Client: The target is a DUF5672 domain-containing protein from Bacteroidota, possibly just one domain of it: MNLITALEASRISDIKKNWCVFLNTEKALVENYFEWLDLKIHHPNKALFGKGTLNFKNKSYDIELYYSPFLNYRYDRIYIKDKSIKYNDDIHLYKDLSLCLYHPIIDKPLFRGIPLYKMIPWITEWIVHYQGYKKYGVWLGREIKH

The starting design is a 77-residue minibinder: SERERLLKAAEIALELLAESGYKFQTEDDPDNPYDFAILVFPVEFEGERYKAIVVVAKPKGDPDGDKNVQVFVAEVN

Co-folded model of the target and the binder:
């Protein structure tokens, strides 16, 4: 899915001042473009918490995510709740078993981090490559270095 | 180009917003200083279909306050 906003530049100025506007916007975008996710705003931490089930090639993956655009490093913690997934240097996981979808410094977006709606397709890409890794023993996706 | 088509779909969505008669829905959280209206518009332009999402935020209790309008568009199959 290619997503472009006619007014995306207007979001530059107000994230720190209007965290409620920013998070409600991200919630609206994600839930309306990715109907398999339900999000809740966690007001004390100025964060989004999300749960959903993603189906790919006859397997269901339960996803939990935490997104906090006000952190200076790693804006997200995205987990696939599948006990068969173990830490392995070859499959782009952090040691806490959250997904490694981008480099927090190199891929940092212009404003406050990568918007959540841009990260959701990367979860599907990770799953595609993980299934390939389980079947063929190699990760065919882009290497992300920490 | 794809970008030009997406921008045109966004312009159509803004016209639909202006005609919609939308209403703000107040969130229950007392720490949230804004009311929101979230609208989803199917848009067809030059044979392509789009889903536009419009988010309007206004300060609570200020009917003349400045509104924040954001438009997002993605092509759907």

How does it sit?

Consultant: Mainly with three strands against the target's helices. Binder Phe36, Ile38, Ile53 and Phe72 cover a stretch from target Val21 to Tyr33. A binder loop reaches target Cys20 and His43, and the binder's first helix meets the target's N-terminus. Every structure and outcome here is computed, and none has been checked by experiment.

Client: Take that design as the template, meaning the best so far. Its Phe72, in the third strand, rests against target Thr5, Arg11, Thr25 and Leu29, and its backbone hydrogen-bonds to target Tyr33. Is predicted binding lower or higher after Phe72Ile?

Consultant: Much lower, with no reliable pose emerging. Isoleucine is also hydrophobic, but probably cannot cover the same surface as a broad, flat ring.

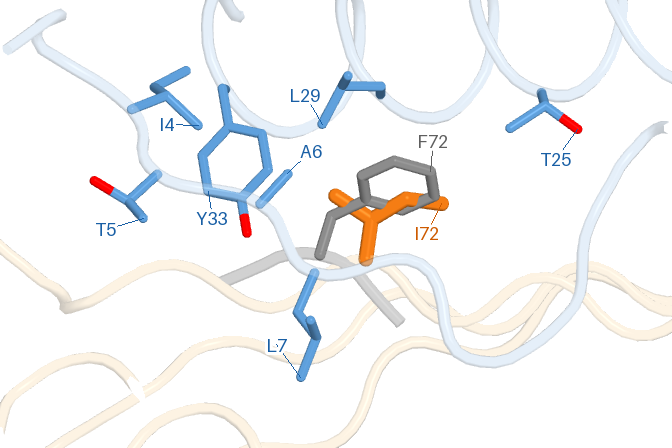
Phe72Ile beside target Thr5, Thr25, Leu29 and Tyr33, with the old side chain gray, the new one orange and target residues blue. Only one of the repeated predictions is pictured each time, with dashes for its possible hydrogen bonds; the description keeps to bonds found in a majority of the models.

Client: Next door, binder Val73 makes a backbone-to-backbone hydrogen bond with target Ile4. What is the expected impact of Val73Phe on binding strength?

Consultant: It decreases sharply, and the binder's placement becomes uncertain. That bond needs no particular side chain, so the ring's bulk may be disturbing how the strand lies.

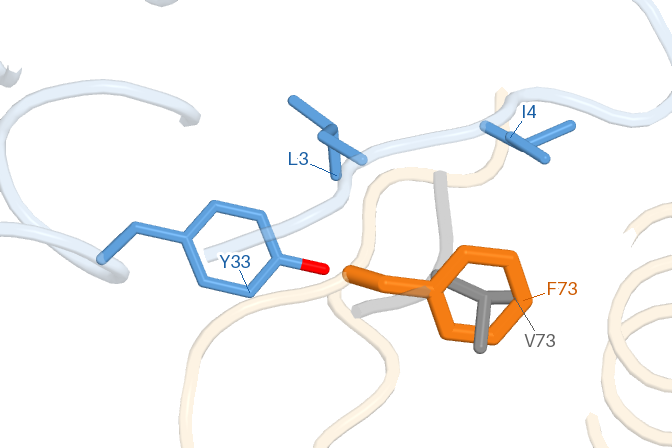
Val73Phe laid onto the template's pose, near target Leu3, Ile4 and Tyr33.

Client: In the second strand, binder Ile53 nestles against target Leu29, Asn32 and Tyr33. Which way does Ile53Lys shift predicted affinity?

Consultant: Steeply downward, leaving no convincing complex. Lysine likely brings a charge into a largely nonpolar patch while giving up isoleucine's branched shape.

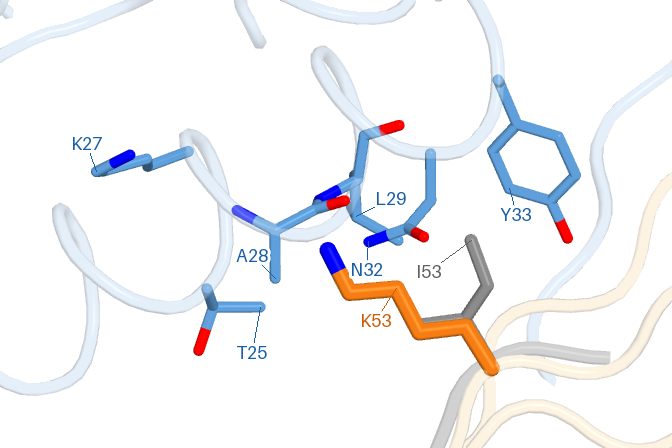
Ile53Lys laid onto the template's pose, near target Ala28, Leu29, Asn32 and Tyr33.

Client: Binder Ile38, in the first strand, lies against target Ala28. Is the Ile38Leu variant predicted to bind more tightly than the template?

Consultant: No, far less tightly, and it finds no dependable pose. The two residues are isomers, so shape is the likely issue. Isoleucine branches right next to the backbone, which suits strands.

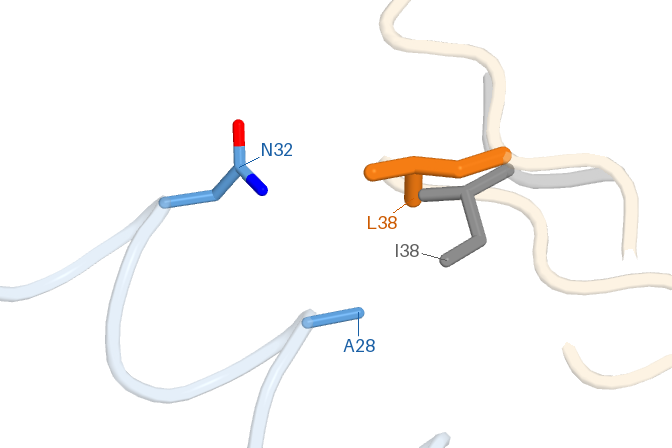
Ile38Leu with target Ala28 and Asn32.

Client: Binder Glu2, in the first helix, hydrogen-bonds to target Asn2. Is Glu2Lys likely to reinforce the interaction?

Consultant: No, it is predicted to leave it about as is. Lysine leans on target Asn2 without the hydrogen bond, which suggests that bond contributes little. The template keeps glutamate.

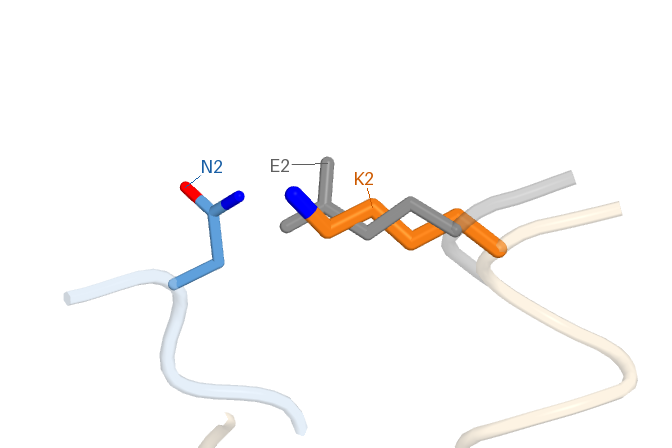
Glu2Lys with target Asn2.

Client: Binder Arg3, in the same helix, touches target Ile4. After Arg3Lys, should the binder attach better?

Consultant: No, about as before in the model, so arginine stays. Lysine makes no lasting target contact, and binder Gln70 lets go of target Arg11. Both contacts appear dispensable.

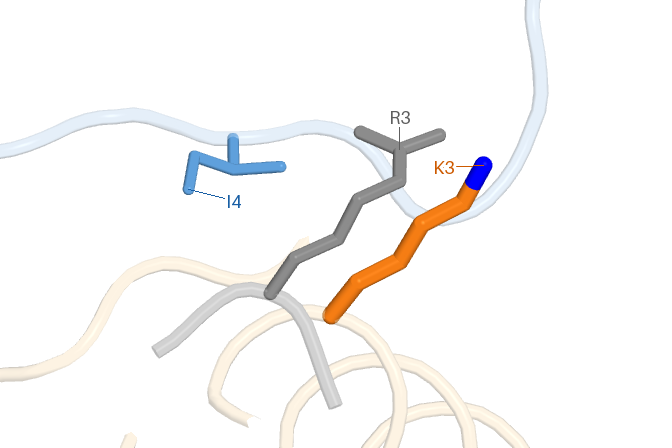
Arg3Lys with target Ile4.

Client: That Gln70, in the binder's third strand, hydrogen-bonds to target Arg11 and Thr25 and also lies against that arginine. Is predicted binding lower or higher after Gln70Arg?

Consultant: Higher, and the edit enters the template. Yet the new arginine only grazes target Thr5, Leu7 and Thr25. Elsewhere, binder Glu27 gains contact with target Cys20, binder Ile38 with target Asn24, and binder Lys51 with target Asn32. Binder Pro33 leaves target Cys20, and binder Tyr34 leaves target Asn18 and Val21. The interface may be settling differently, but the arginine's own contacts don't explain the gain.

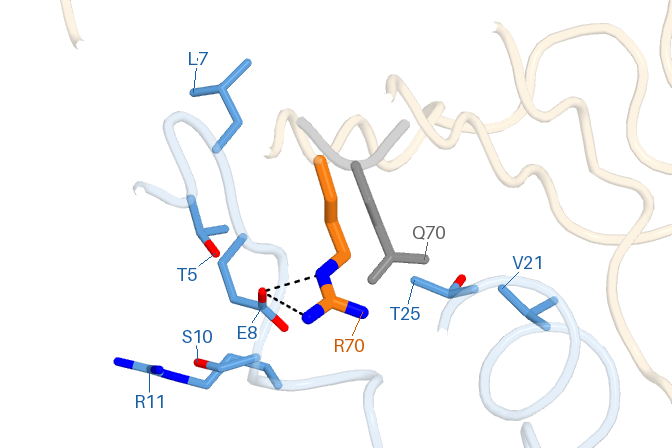
Gln70Arg among target Thr5, Leu7, Glu8, Arg11 and Thr25.

Client: Binder Pro33, in the loop, now just brushes target Lys17 and Asn18. What does Pro33Leu do to modelled binding strength?

Consultant: It increases, and this variant becomes the template. Leucine rests on target Lys17, and their backbones hydrogen-bond. Binder Asp31, Asn32 and Tyr34 also gain contacts with target Lys46, Trp19 and Lys17, respectively. Proline is rigid and has no backbone NH, so replacing it plausibly lets the loop fit more closely.

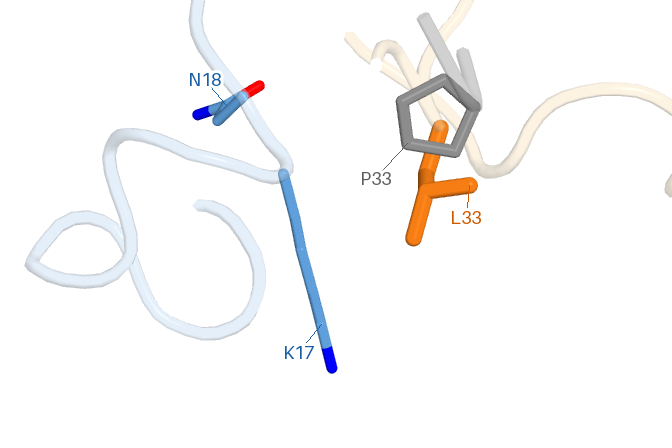
Pro33Leu with target Lys17 and Asn18.

Client: Binder Phe36, in the first strand, spans target Cys20, Val21 and Asn24. In which direction does Phe36Val move affinity?

Consultant: Downward; the predicted drop is large. Valine reaches only target Val21, and binder Asp31 loses its packing against target Lys46. A small side chain apparently cannot bridge this stretch of helix.

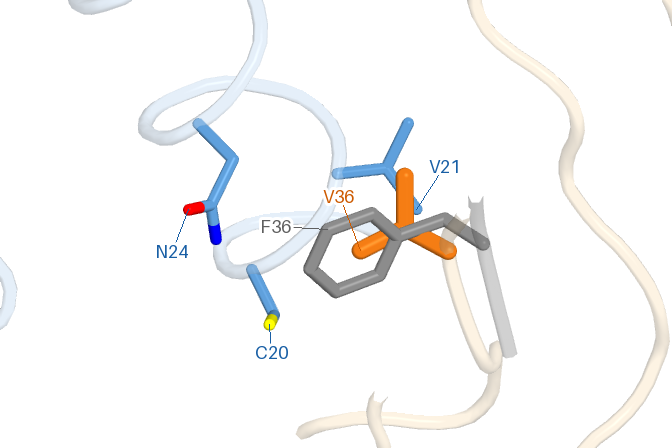
Phe36Val with target Cys20, Val21 and Asn24.

Client: Binder Val69, in the third strand, has only a glancing contact with target Leu7. Would the Val69Asp variant bind more tightly than the template?

Consultant: No, far less tightly by prediction, with no trustworthy pose. So faint a contact doesn't explain that. Aspartate is charged and poorly suited to strands, so the binder's own fold may suffer.

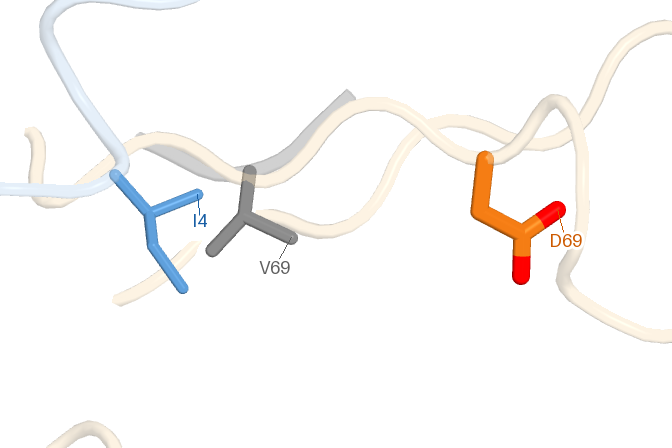
Val69Asp laid onto the template's pose, near target Ile4.

Client: Its neighbour, binder Asn68, skims target Glu8, Ala9 and Ser10. Is the interaction likely to be reinforced by Asn68Ser?

Consultant: No, it is expected to stay much the same, and the template is unchanged. Serine holds no steady contact, but there was probably little to lose.

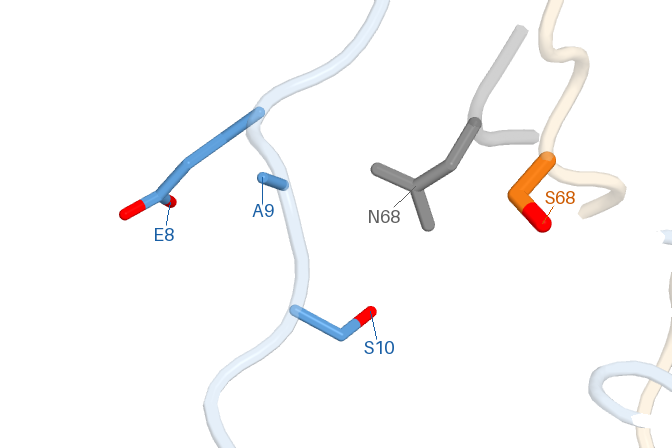
Asn68Ser with target Glu8, Ala9 and Ser10.

Client: Back in the loop, binder Asp29 now sits against target Trp19. Does the binder attach better after Asp29Glu?

Consultant: Yes, it is predicted to attach better, and the edit is carried forward. Glutamate touches target Trp19, Cys20 and His43. Binder Glu27 gains a hydrogen bond to target Asn24 and binder Asp31 gains one to target Trp19, though its packing on target Lys46 goes. The extra methylene probably adds useful reach while preserving the charge.

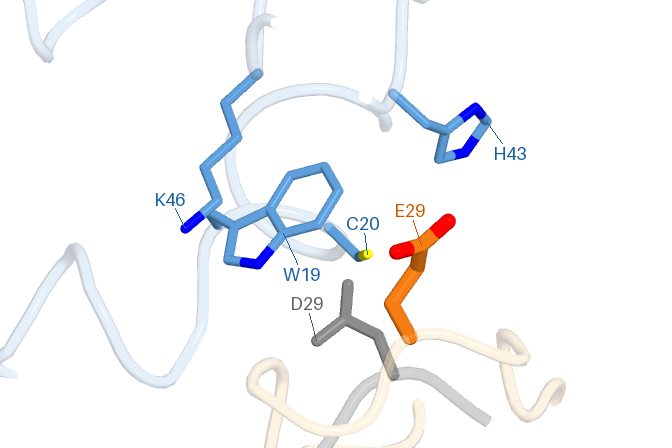
Asp29Glu with target Trp19, Cys20, His43 and Lys46.

Client: In this template, binder Ile53 contacts target Ala28, Leu29, Asn32 and Tyr33. Is computed binding lower or higher after Ile53Ser?

Consultant: Far lower, and no credible pose remains. Small, polar serine likely leaves the patch unfilled, so lysine's charge cannot be the whole story at this position.

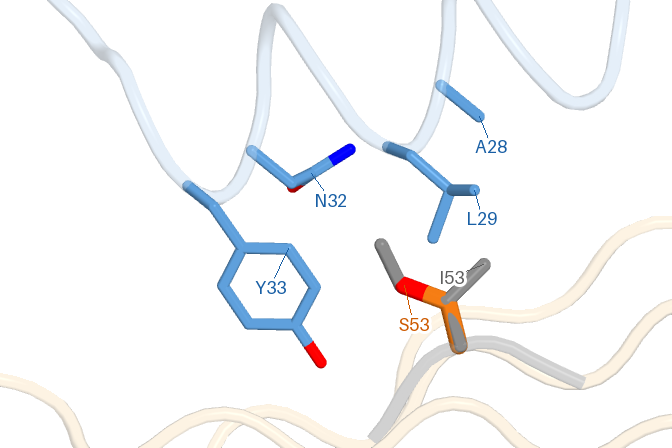
Ile53Ser laid onto the template's pose, near target Ala28, Leu29, Asn32 and Tyr33.

Client: Binder Phe72 now covers target Thr25 and Leu29, with its backbone still bonded to target Tyr33. How does Phe72Arg affect binding strength?

Consultant: Predicted strength decreases greatly, and the binder has no clear placement. Arginine is large but charged and flexible. Together with the isoleucine variant, this suggests the site wants both breadth and a nonpolar surface.

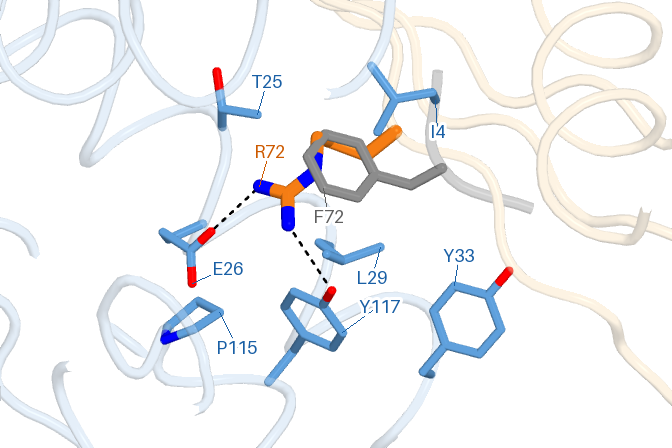
Phe72Arg near target Thr25, Glu26, Leu29 and Tyr33.

Client: Return to binder Ile53, on target Ala28, Leu29, Asn32 and Tyr33. Which way is Ile53Met expected to shift affinity?

Consultant: Downward, by a lot. Methionine keeps only target Ala28 and Leu29, and the pose moves. Binder Val40 loses target Asn32, binder Lys51 its salt bridge to target Glu35, and binder Ala74 its backbone bond to target Tyr33. Hydrophobicity alone seems insufficient; all three replacements lack isoleucine's compact branching.

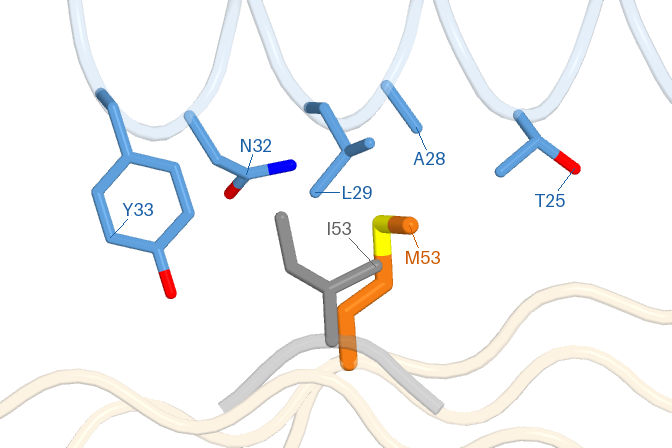
Ile53Met with target Ala28, Leu29, Asn32 and Tyr33.

Client: Binder Ala74, in the third strand, touches target Tyr33 and hydrogen-bonds to it through the backbone. Does the Ala74Arg variant bind more tightly than the template?

Consultant: No, about as tightly in the prediction, so alanine stays. Arginine retains both contacts, although binder Glu27 loses its bond to target Asn24. The position probably works mostly through its backbone and has room for a long side chain.

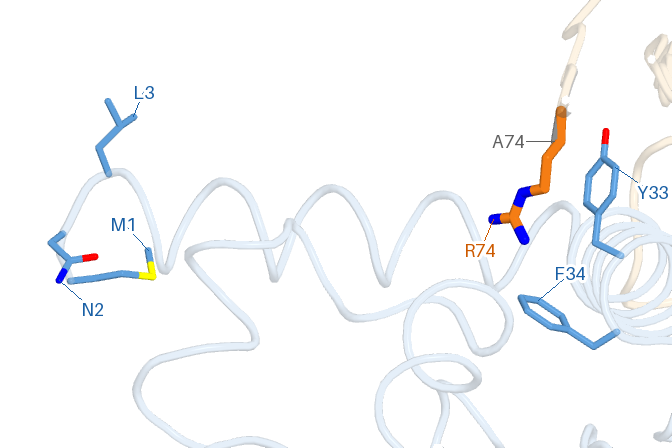
Ala74Arg near target Met1, Leu3, Tyr33 and Phe34.

Client: Binder Val73 now makes only light contact with target Leu3 and Tyr33. On this template, is Val73Phe likely to reinforce the interaction?

Consultant: No, it is predicted to undermine it, though less severely than on the starting design. The phenylalanine's backbone bonds to target Tyr33, but the pose shifts. Binder Glu27 loses its bond to target Asn24, binder Val40 its contact with target Asn32, and binder Lys51 its backbone bond to target Tyr33. Again the ring seems hard to accommodate.

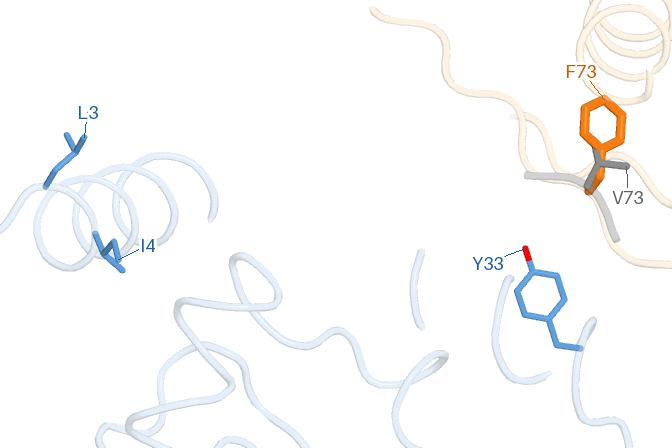
Val73Phe with target Leu3, Ile4 and Tyr33.

Client: In the loop, binder Asp31 lies against target Trp19, hydrogen-bonds to it and forms a salt bridge with target Lys46. After Asp31Glu, does the binder attach better?

Consultant: No, it is modelled to attach less well. Both polar links survive, but the packing on target Trp19 goes. Binder Leu33 also loses its backbone bond to target Lys17, and binder Phe36 its contact with target Cys20. Aspartate already reaches its partners, so extra length may push the loop out of place.

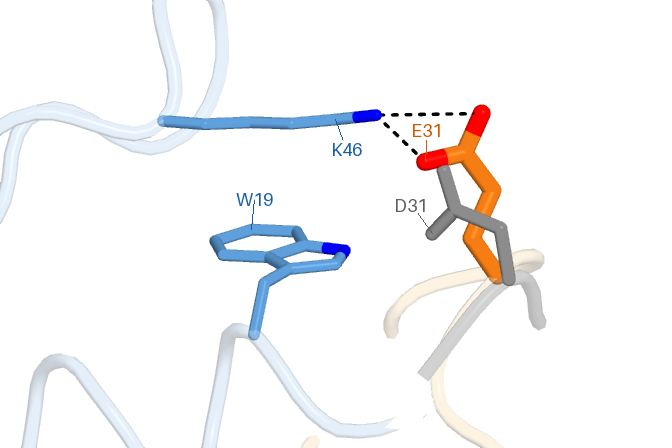
Asp31Glu with target Trp19 and Lys46.

Client: Binder Ile38 now rests on target Asn24. Is predicted binding lower or higher after Ile38His?

Consultant: Much lower, with no well-defined pose. Histidine is polar and, like leucine, lacks a branch next to the backbone, which again points to a need for isoleucine's shape.

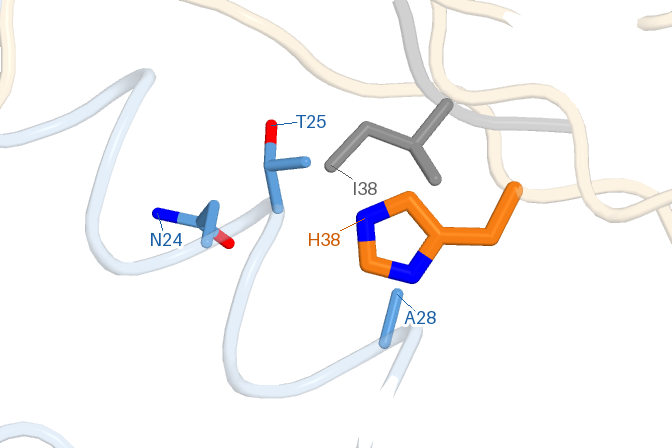
Ile38His with target Asn24, Thr25 and Ala28.

Client: Which design comes out best overall?

Consultant: The one carrying Gln70Arg, Pro33Leu and Asp29Glu. It is predicted to bind far better than the start, with a confidently modelled interface in which binder Arg70 forms a salt bridge with target Glu8.

Its sequence is: SERERLLKAAEIALELLAESGYKFQTEDEPDNLYDFAILVFPVEFEGERYKAIVVVAKPKGDPDGDKNVRVFVAEVN

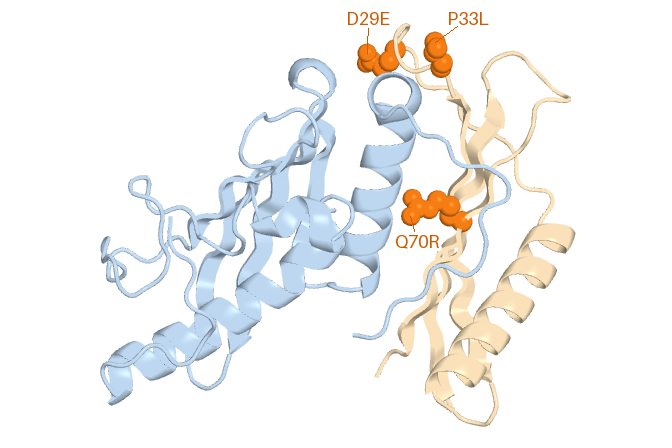
The whole final complex, with the target pale blue, the binder pale orange and the side chains that differ from the start as orange spheres.

Client: So what does this target want from a binder?

Consultant: The predictions favor closely fitted hydrophobic side chains on the binder's strands. That means a broad ring at Phe36 for target Cys20, Val21 and Asn24, and another at Phe72 for target Thr25 and Leu29. It also means branched Ile38 by target Asn24, and branched Ile53 over target Ala28, Leu29, Asn32 and Tyr33.

In the binder's loop, they favor leucine over proline at 33, beside target Lys17, and acids of particular lengths: longer Glu29 for target Trp19, Cys20 and His43, and shorter Asp31 for target Trp19 and Lys46. Arginine is preferred to glutamine at binder position 70, while positions 2, 3, 68 and 74 tolerate the edits tried.

They argue against shrinking either ring, putting polar or charged residues in the hydrophobic patch, or swapping its isoleucines even for similar hydrophobic residues. Aspartate at binder position 69 and a bulky ring at 73 are also disfavored, however little those valines touch the target.